# Reading a minibinder interface one substitution at a time

The target was a DUF306 domain-containing protein from Ignavibacteria; the sequence used may represent a single domain.

Target sequence: MTQEYGKVLEKEEAEKEFGLVTFSLEVKSSEVRNLISESPGNIMFKFVDNNLIVLNKNRQTIYGTFTAKSSDVFRNISTTVLSDLLVRGGQETTQFQMRGEIFSIENGLTVLEMTQPCPPFC

Starting binder, a helical minibinder of 87 residues: NMAKKRVRELIKQALELEEKYMGGEDTFWRLSGKEKEEFQNKIKKILKEIADLVKKGEITRKEALDLAKDYIIIMAEVHNAIKKANQ

Modelled complex:
């Protein structure tokens, strides 16, 4: 059973409900596309010490330096939704963000929210 | 506020489920597909009830998220459930 994780929204809508970005890291959109190709189906994100860590669907690190433990919680996203963000956003840079305690990814005027914690939604 | 008390009770139920299904070191990863589905369905029911209380205006989105703020998994799940209910 396959579930789609994440949803692309307009930036104005996201800011209206949950406030402004409180932490952000910028990554080139070309690098994000490369990461998507390394994790077909699902891709997972976490900030560790203000660095972005990316795992493939098998929880193997593909960006950054980190050894995931069974108890570590990552933000899980369908790669089709992340690709849609990049296409709709259209900018050369992508921002990985916290809005308070809510994780989001922004490109241009579009924002990806509603990532799922893995575990339990993997 | 009765809704606030109910949300606290629902979060406690979610935490008890997480302890049951994820409490040991590799417990979640050793579950069968059916057991994972059972766990996920039970959590989704709890989250839907919280989201319905917010949709009815009996508790605000901020109040519900504040009650979950110390529980990173539950906070993310409550946020997502509230957003889904507003679609």
């Amino acid at each position: 059973m396959t579930q789609e994780y994440g949803k692309v929204l307009e930036k104005e809508e996201a800011e209206k409900e949950f406030g402004l970005v409180t932490f952000s890291l910028e990554v080139k959109s070309s690098e994000v596309r490369n990461l998507i190709s390394e994790s077909p189906g699902n891709i997972m994100f976490k900030f560790v010490d203000n660095n972005l860590i990316v795992l493939n669907k098998n929880r193997q690190t593909i960006y950054g330096t980190f050894t995931a433990k069974s108890s570590d919680v990552f933000r899980n996203i369908s790669t089709t939704v992340l690709s849609d963000l990049l296409v709709r956003g259209g900018q050369e840079t992508t921002q990985f963000q916290m809005r308070g305690e809510i994780f989001s990814i922004e490109n241009g005027l579009t924002v990806l929210e509603m990532t799922q914690p893995c575990p339990p939604f993997c | 506020n009765m809704a606030k008390k109910r949300v606290r009770e629902l979060i406690k139920q979610a935490l008890e489920l997480e302890e049951k299904y994820m409490g040991g070191e590799d417990t979640f990863w050793r579950l069968s597909g059916k057991e994972k589905e059972e766990f996920q369905n039970k959590i989704k029911k709890i989250l839907k009830e919280i989201a319905d209380l917010v949709k009815k205006g009996e508790i605000t989105r901020k109040e519900a998220l504040d009650l979950a703020k110390d529980y990173i998994i539950i906070m993310a799940e409550v946020h997502n459930a509230i957003k889904k209910a507003n679609q």

The site on the target included a helical stretch around E17 and F18, strand residues such as R75 and I102, a loop bearing S70, and the proline-rich tail from P117 to C122. All structures and binding effects described here were computed, not observed. Each trial modified the best design so far, called the reference, and was compared with it.

## 1. A76L/E77M

With A76L/E77M in place, predicted binding rose. On the binder's fourth helix, L76 kept alanine's contact with target P117 and also reached R75. M77 retained target P117 and F121 and added P120. Greater nonpolar bulk plausibly suited these rings, though neither substitution was tested alone. This became the reference.

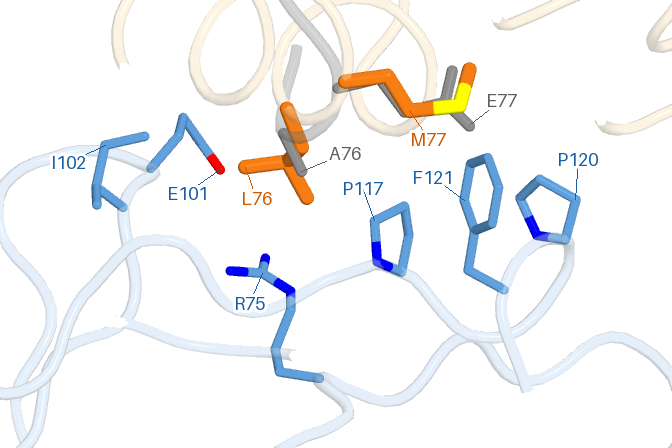
A76L/E77M near target R75, P117, P120 and F121, with old side chains gray, new ones orange and target residues blue. Only one of the repeated predictions is pictured each time, with dashes for its possible hydrogen bonds; the text follows the consensus of the predictions, so the two can differ.

## 2. F39Q/K44E

Owing to F39Q/K44E, the modelled complex weakened. On the second helix, F39 had rested against target P120, whereas glutamine made no lasting contact. E44 still touched target F121, as lysine had. Losing the aromatic ring was the likelier cause, although the charge reversal may have contributed.

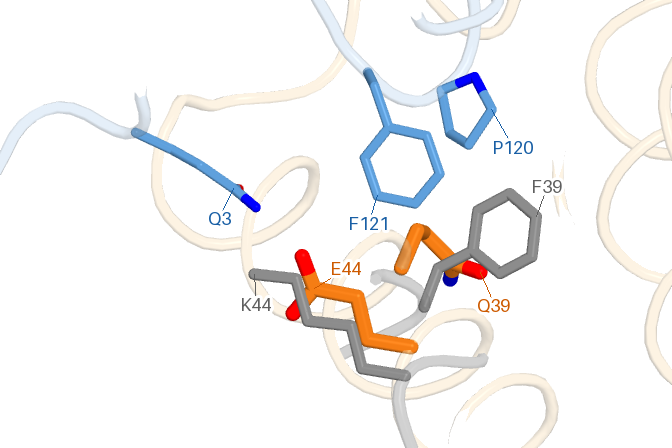
F39Q/K44E with target Q3, P120 and F121.

## 3. F28L

F28L left the design a weaker predicted binder. In the binder's loop, phenylalanine had covered target P119, P120 and C122. Leucine kept only P119 of these and met S70, while binder W29 also lost contacts. A broad ring apparently fitted the tail better.

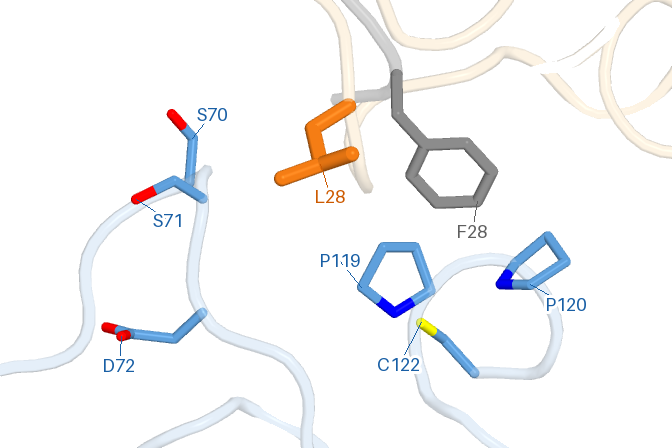
F28L with target S70, P119, P120 and C122.

## 4. Q40E/K83Y

In the Q40E/K83Y variant, computed binding was about as strong as in the reference, which was retained. E40 lost glutamine's hydrogen bond to the target P120 backbone, as expected of a side chain with no donor. Y83, on the fourth helix, gave up lysine's salt bridge to target E17 but added contact with K7.

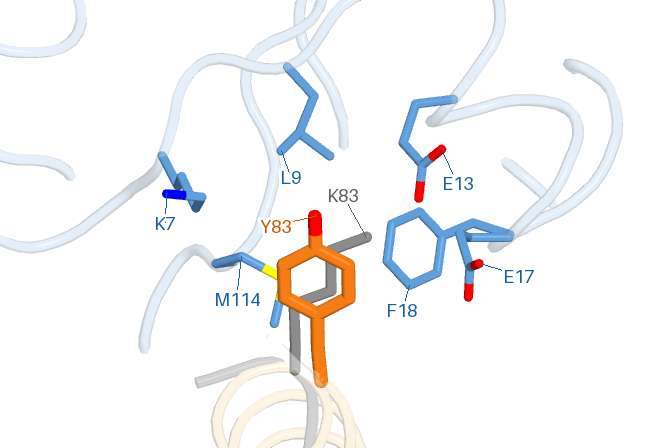
K83Y with target K7, L9, E17, F18 and M114.

## 5. N80T

N80T was predicted to be roughly affinity-neutral, so the reference stood. Like asparagine, threonine on the fourth helix lay against target M114 and hydrogen-bonded to the T115 backbone. Either small polar side chain seemed able to fill this role.

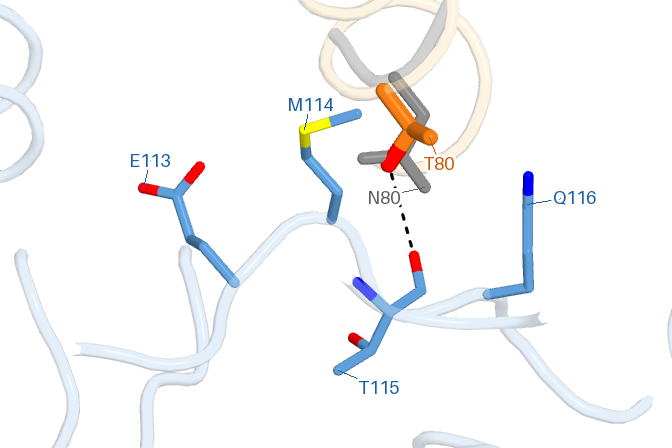
N80T with target M114 and T115.

## 6. K83Y

With K83Y alone, the binder was expected to bind more tightly. Tyrosine preserved lysine's contacts with target L9, F18 and M114, leaned against E17 and hydrogen-bonded to E13. Binder R61 took over the salt bridge to target E17. A ring with a polar tip seemed to suit this mixed surface, suggesting that Q40E had masked the benefit in trial 4. K83Y was carried forward.

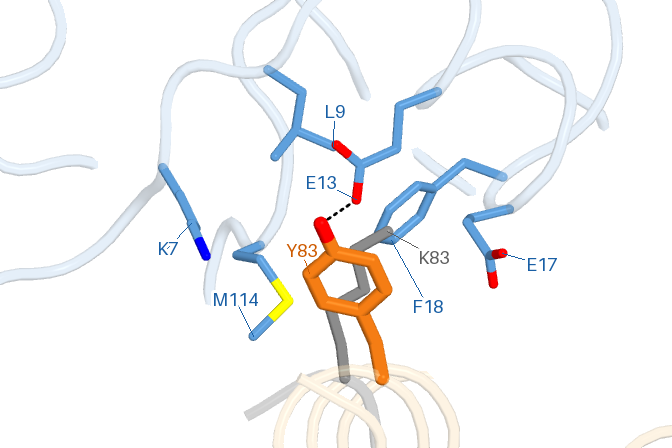
K83Y with target L9, E13, E17, F18 and M114.

## 7. W29N/N80L

With W29N/N80L in place, predicted binding fell. The loop tryptophan had spanned target R59, S70, P119 and C122 and hydrogen-bonded to the S70 backbone; asparagine merely touched S70. L80 stayed against target M114 but could not hydrogen-bond to T115. Either loss could have mattered.

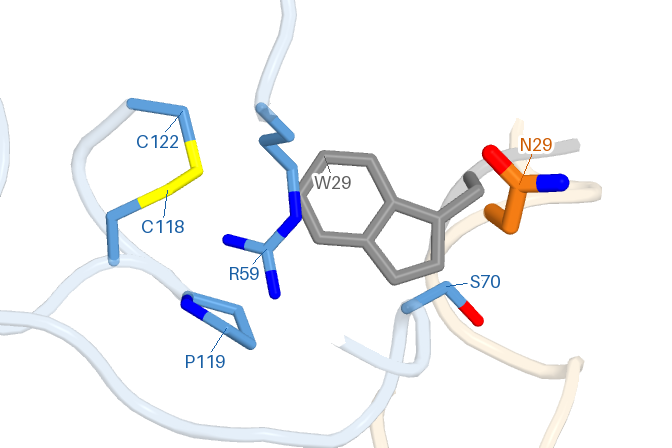
W29N with target R59, S70, P119 and C122.

## 8. I73E/M77K

Owing to I73E/M77K, the modelled complex strengthened. On the fourth helix, E73 kept isoleucine's contact with target V73, left P117 and formed a salt bridge with R75. K77 stayed against target P117 and P120 but left F121. Binder E25 also gained hydrogen bonds to target S70 and S71. Charge pairing offered a plausible explanation, but both substitutions entered the reference together.

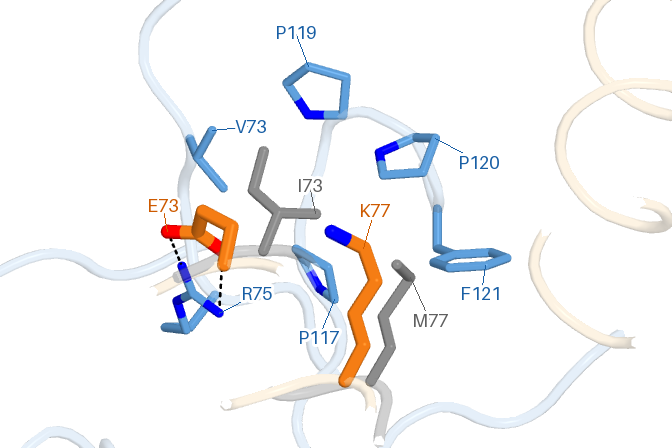
I73E/M77K with target V73, R75, P117, P120 and F121.

## 9. F39W/Y83F

F39W/Y83F left the design a much weaker predicted binder. F83 retained the ring contacts but lacked the hydroxyl that bonded to target E13. W39 added target P119 to P120, while binder M22 lost P120, perhaps through crowding. The two effects could not be separated.

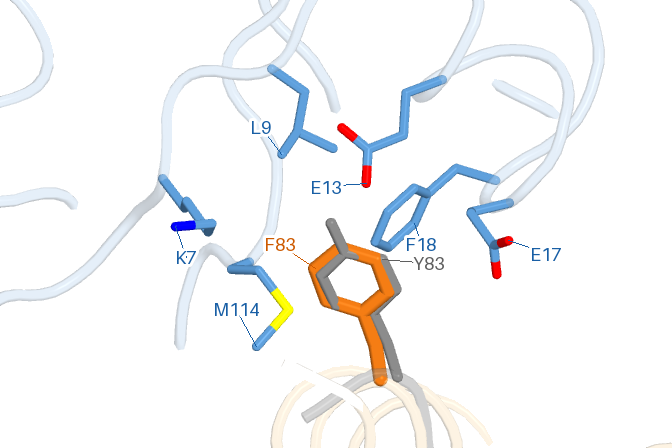
Y83F with target L9, E13, E17, F18 and M114.

## 10. I72V/E73R

In the I72V/E73R variant, computed binding was far weaker than in the reference. The shorter V72 touched target V73 instead of E101. R73 lost the salt bridge and put a positive charge near target R75, a probable source of repulsion.

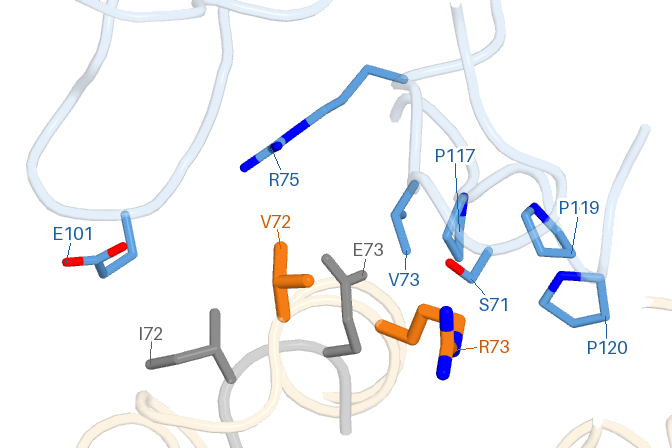
I72V/E73R with target V73, R75, E101 and P117.

## 11. L76M

L76M was predicted to be strongly affinity-reducing. In the current reference, L76 sat against target E101 and I102; methionine kept only I102. Leucine's branched shape may have fitted better, but this small contact change hardly explained so large a drop.

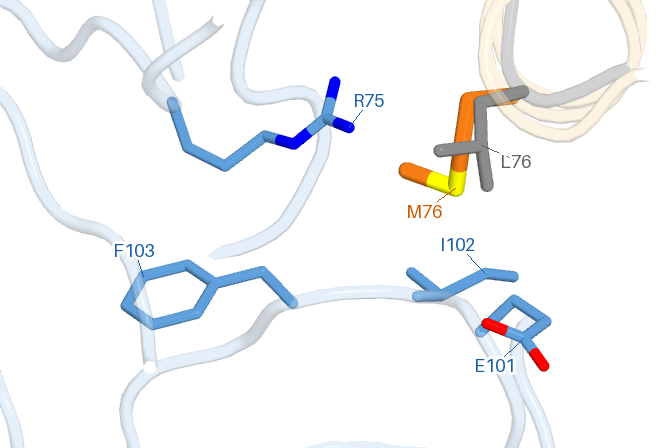
L76M with target E101 and I102.

## 12. F28V

With F28V, the binder was expected to bind far less tightly. The complex could not be modelled reliably, so valine's contacts were unknown. Together with F28L, this suggested that smaller aliphatic side chains could not replace the ring over target P119, P120 and C122.

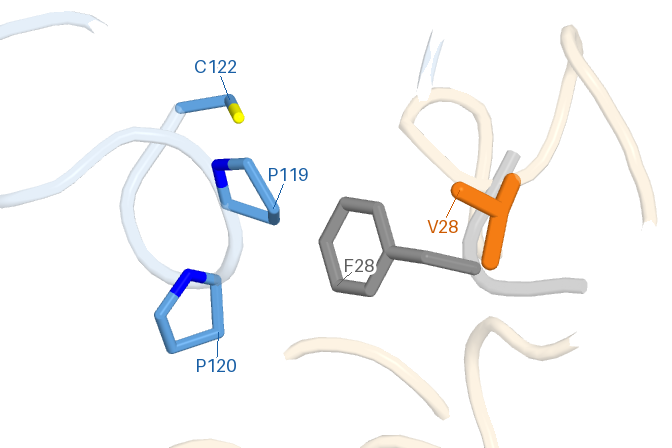
F28V with target P119, P120 and C122.

## 13. K44R

With K44R in place, predicted binding stayed about level, and the reference was kept. Arginine preserved lysine's contact with target F121 and added a hydrogen bond to Q3. Binder E25 lost its hold on target S70 and S71, so that loss need not, by itself, signal a poorer design.

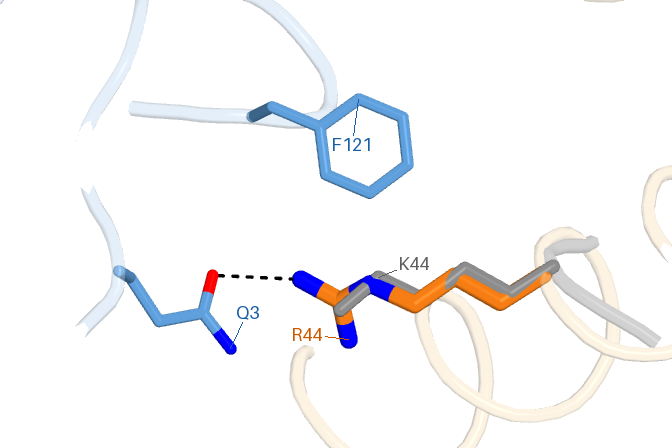
K44R with target Q3 and F121.

## 14. I72F

Owing to I72F, the modelled complex weakened. Phenylalanine touched target E101 just as isoleucine had, and binder E25 again let go. The ring may have been too bulky, but the contacts gave no clear reason.

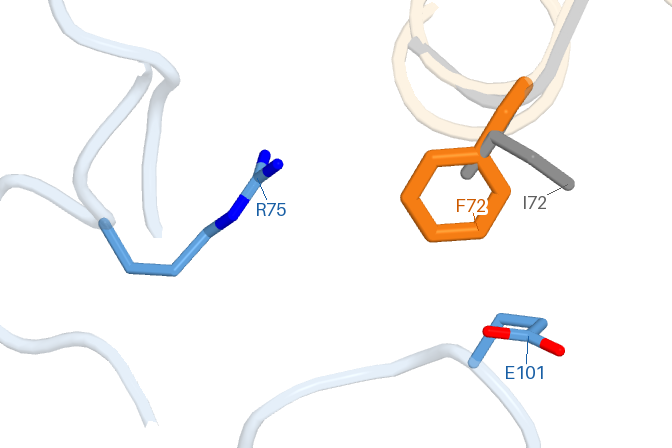
I72F with target R75 and E101.

## 15. F39N

F39N left the design a far weaker predicted binder. Asparagine only grazed target P120, and binder W29 lost target C118. This single substitution supported the inference from trial 2 that a polar amide poorly replaced phenylalanine beside the proline.

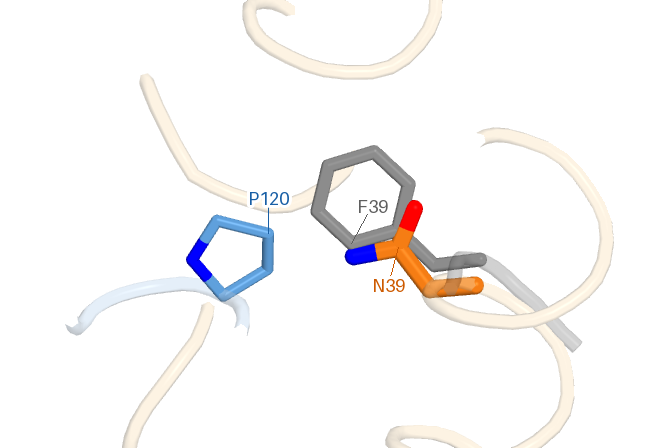
F39N with target P120.

## 16. E25L/E73K

In the E25L/E73K variant, computed binding was much weaker than in the reference. In the binder's loop, L25 scarcely reached target S70 and lost glutamate's hydrogen bonds. K73 remained against target V73 but, like arginine earlier, could not pair with R75 and may have been repelled.

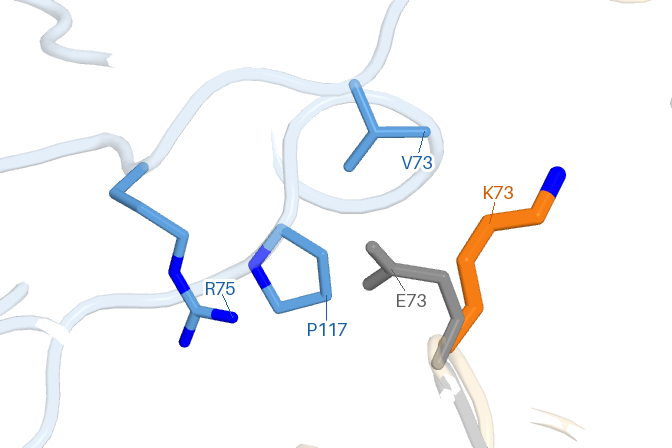
E73K with target V73, R75 and P117.

## 17. W29F/K77H

W29F/K77H was predicted to be strongly affinity-reducing. F29 kept most of tryptophan's contacts but lost target C118 and, lacking the indole NH, the hydrogen bond to S70. H77 exchanged target P120 for F121. Aromatic character alone may not have sufficed at position 29, though histidine could have shared the blame.

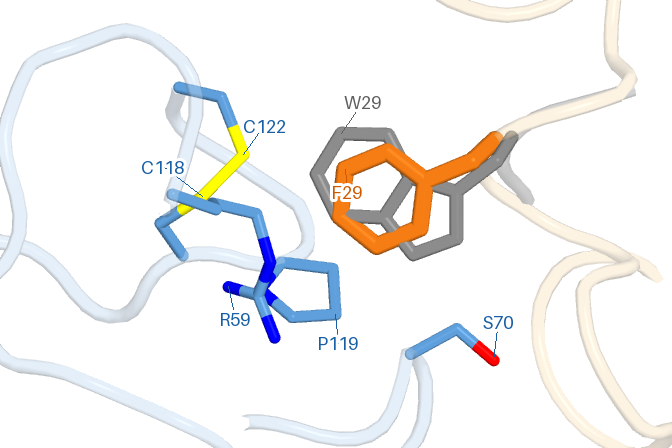
W29F with target R59, S70, C118, P119 and C122.

## 18. W29L/N80H

With W29L/N80H, the binder was expected to bind much less tightly. Of tryptophan's partners, L29 reached only target S70. H80 touched target M114 but missed the T115 backbone. As in trial 7, broad coverage and hydrogen bonds disappeared together.

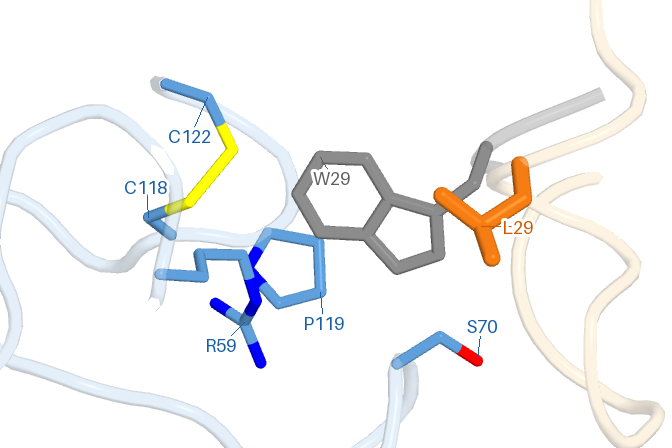
W29L with target R59, S70, C118, P119 and C122.

## 19. E73L

With E73L in place, predicted binding fell sharply. Leucine lost the salt bridge to target R75 and held no persistent target contact. This isolated substitution supported a role for the acid, although isoleucine had touched the target from here earlier, so shape may also have mattered.

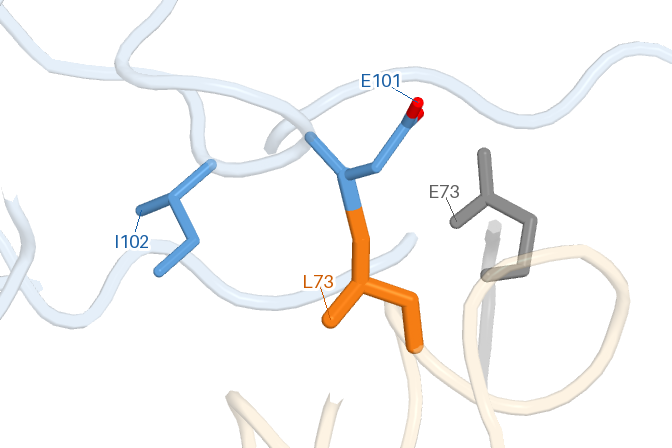
E73L with target E101 and I102, the old binder superimposed on the new pose.

## The resulting design

The best design came from trial 8 and carried I73E/A76L/E77K/K83Y relative to the start. It was predicted to bind far better than the starting binder, with a confidently modelled interface.

Final sequence: NMAKKRVRELIKQALELEEKYMGGEDTFWRLSGKEKEEFQNKIKKILKEIADLVKKGEITRKEALDLAKDYIEIMLKVHNAIYKANQ

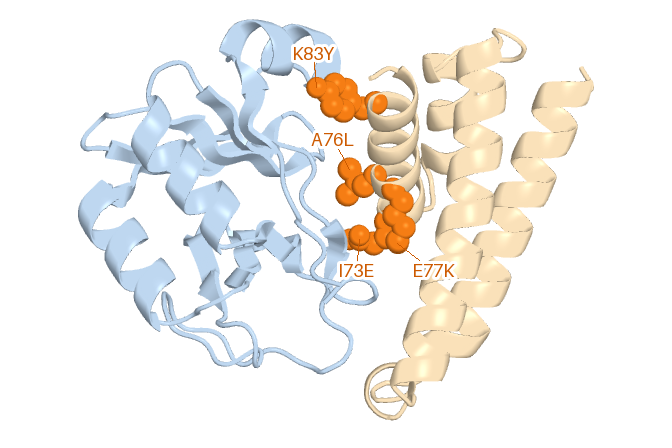
The final complex, with the target pale blue, the binder pale orange and side chains differing from the start as orange spheres.

## What this target wants from a binder

The predictions favored aromatic cover for the target's proline-rich tail: binder F28 over P119, P120 and C122, and F39 beside P120. Binder W29 linked that tail to target S70, though it was only ever replaced alongside another substitution.

Along the binder's fourth helix, they favored glutamate at 73 opposite target R75, isoleucine at 72 and leucine at 76 near target E101, and tyrosine at 83 against target F18 and M114, within reach of E13. Position 80 accepted asparagine or threonine, both bonding to the target T115 backbone. Position 44 accepted lysine or arginine, while the separate contribution of K77 remained unresolved.

The predictions argued against smaller aliphatic residues at 28, polar amides at 39, phenylalanine at 72, leucine at 73 and methionine at 76. Paired substitutions also cautioned against positive charge at 73 and against losing the hydrogen-bond donors at 29, 40, 80 and 83.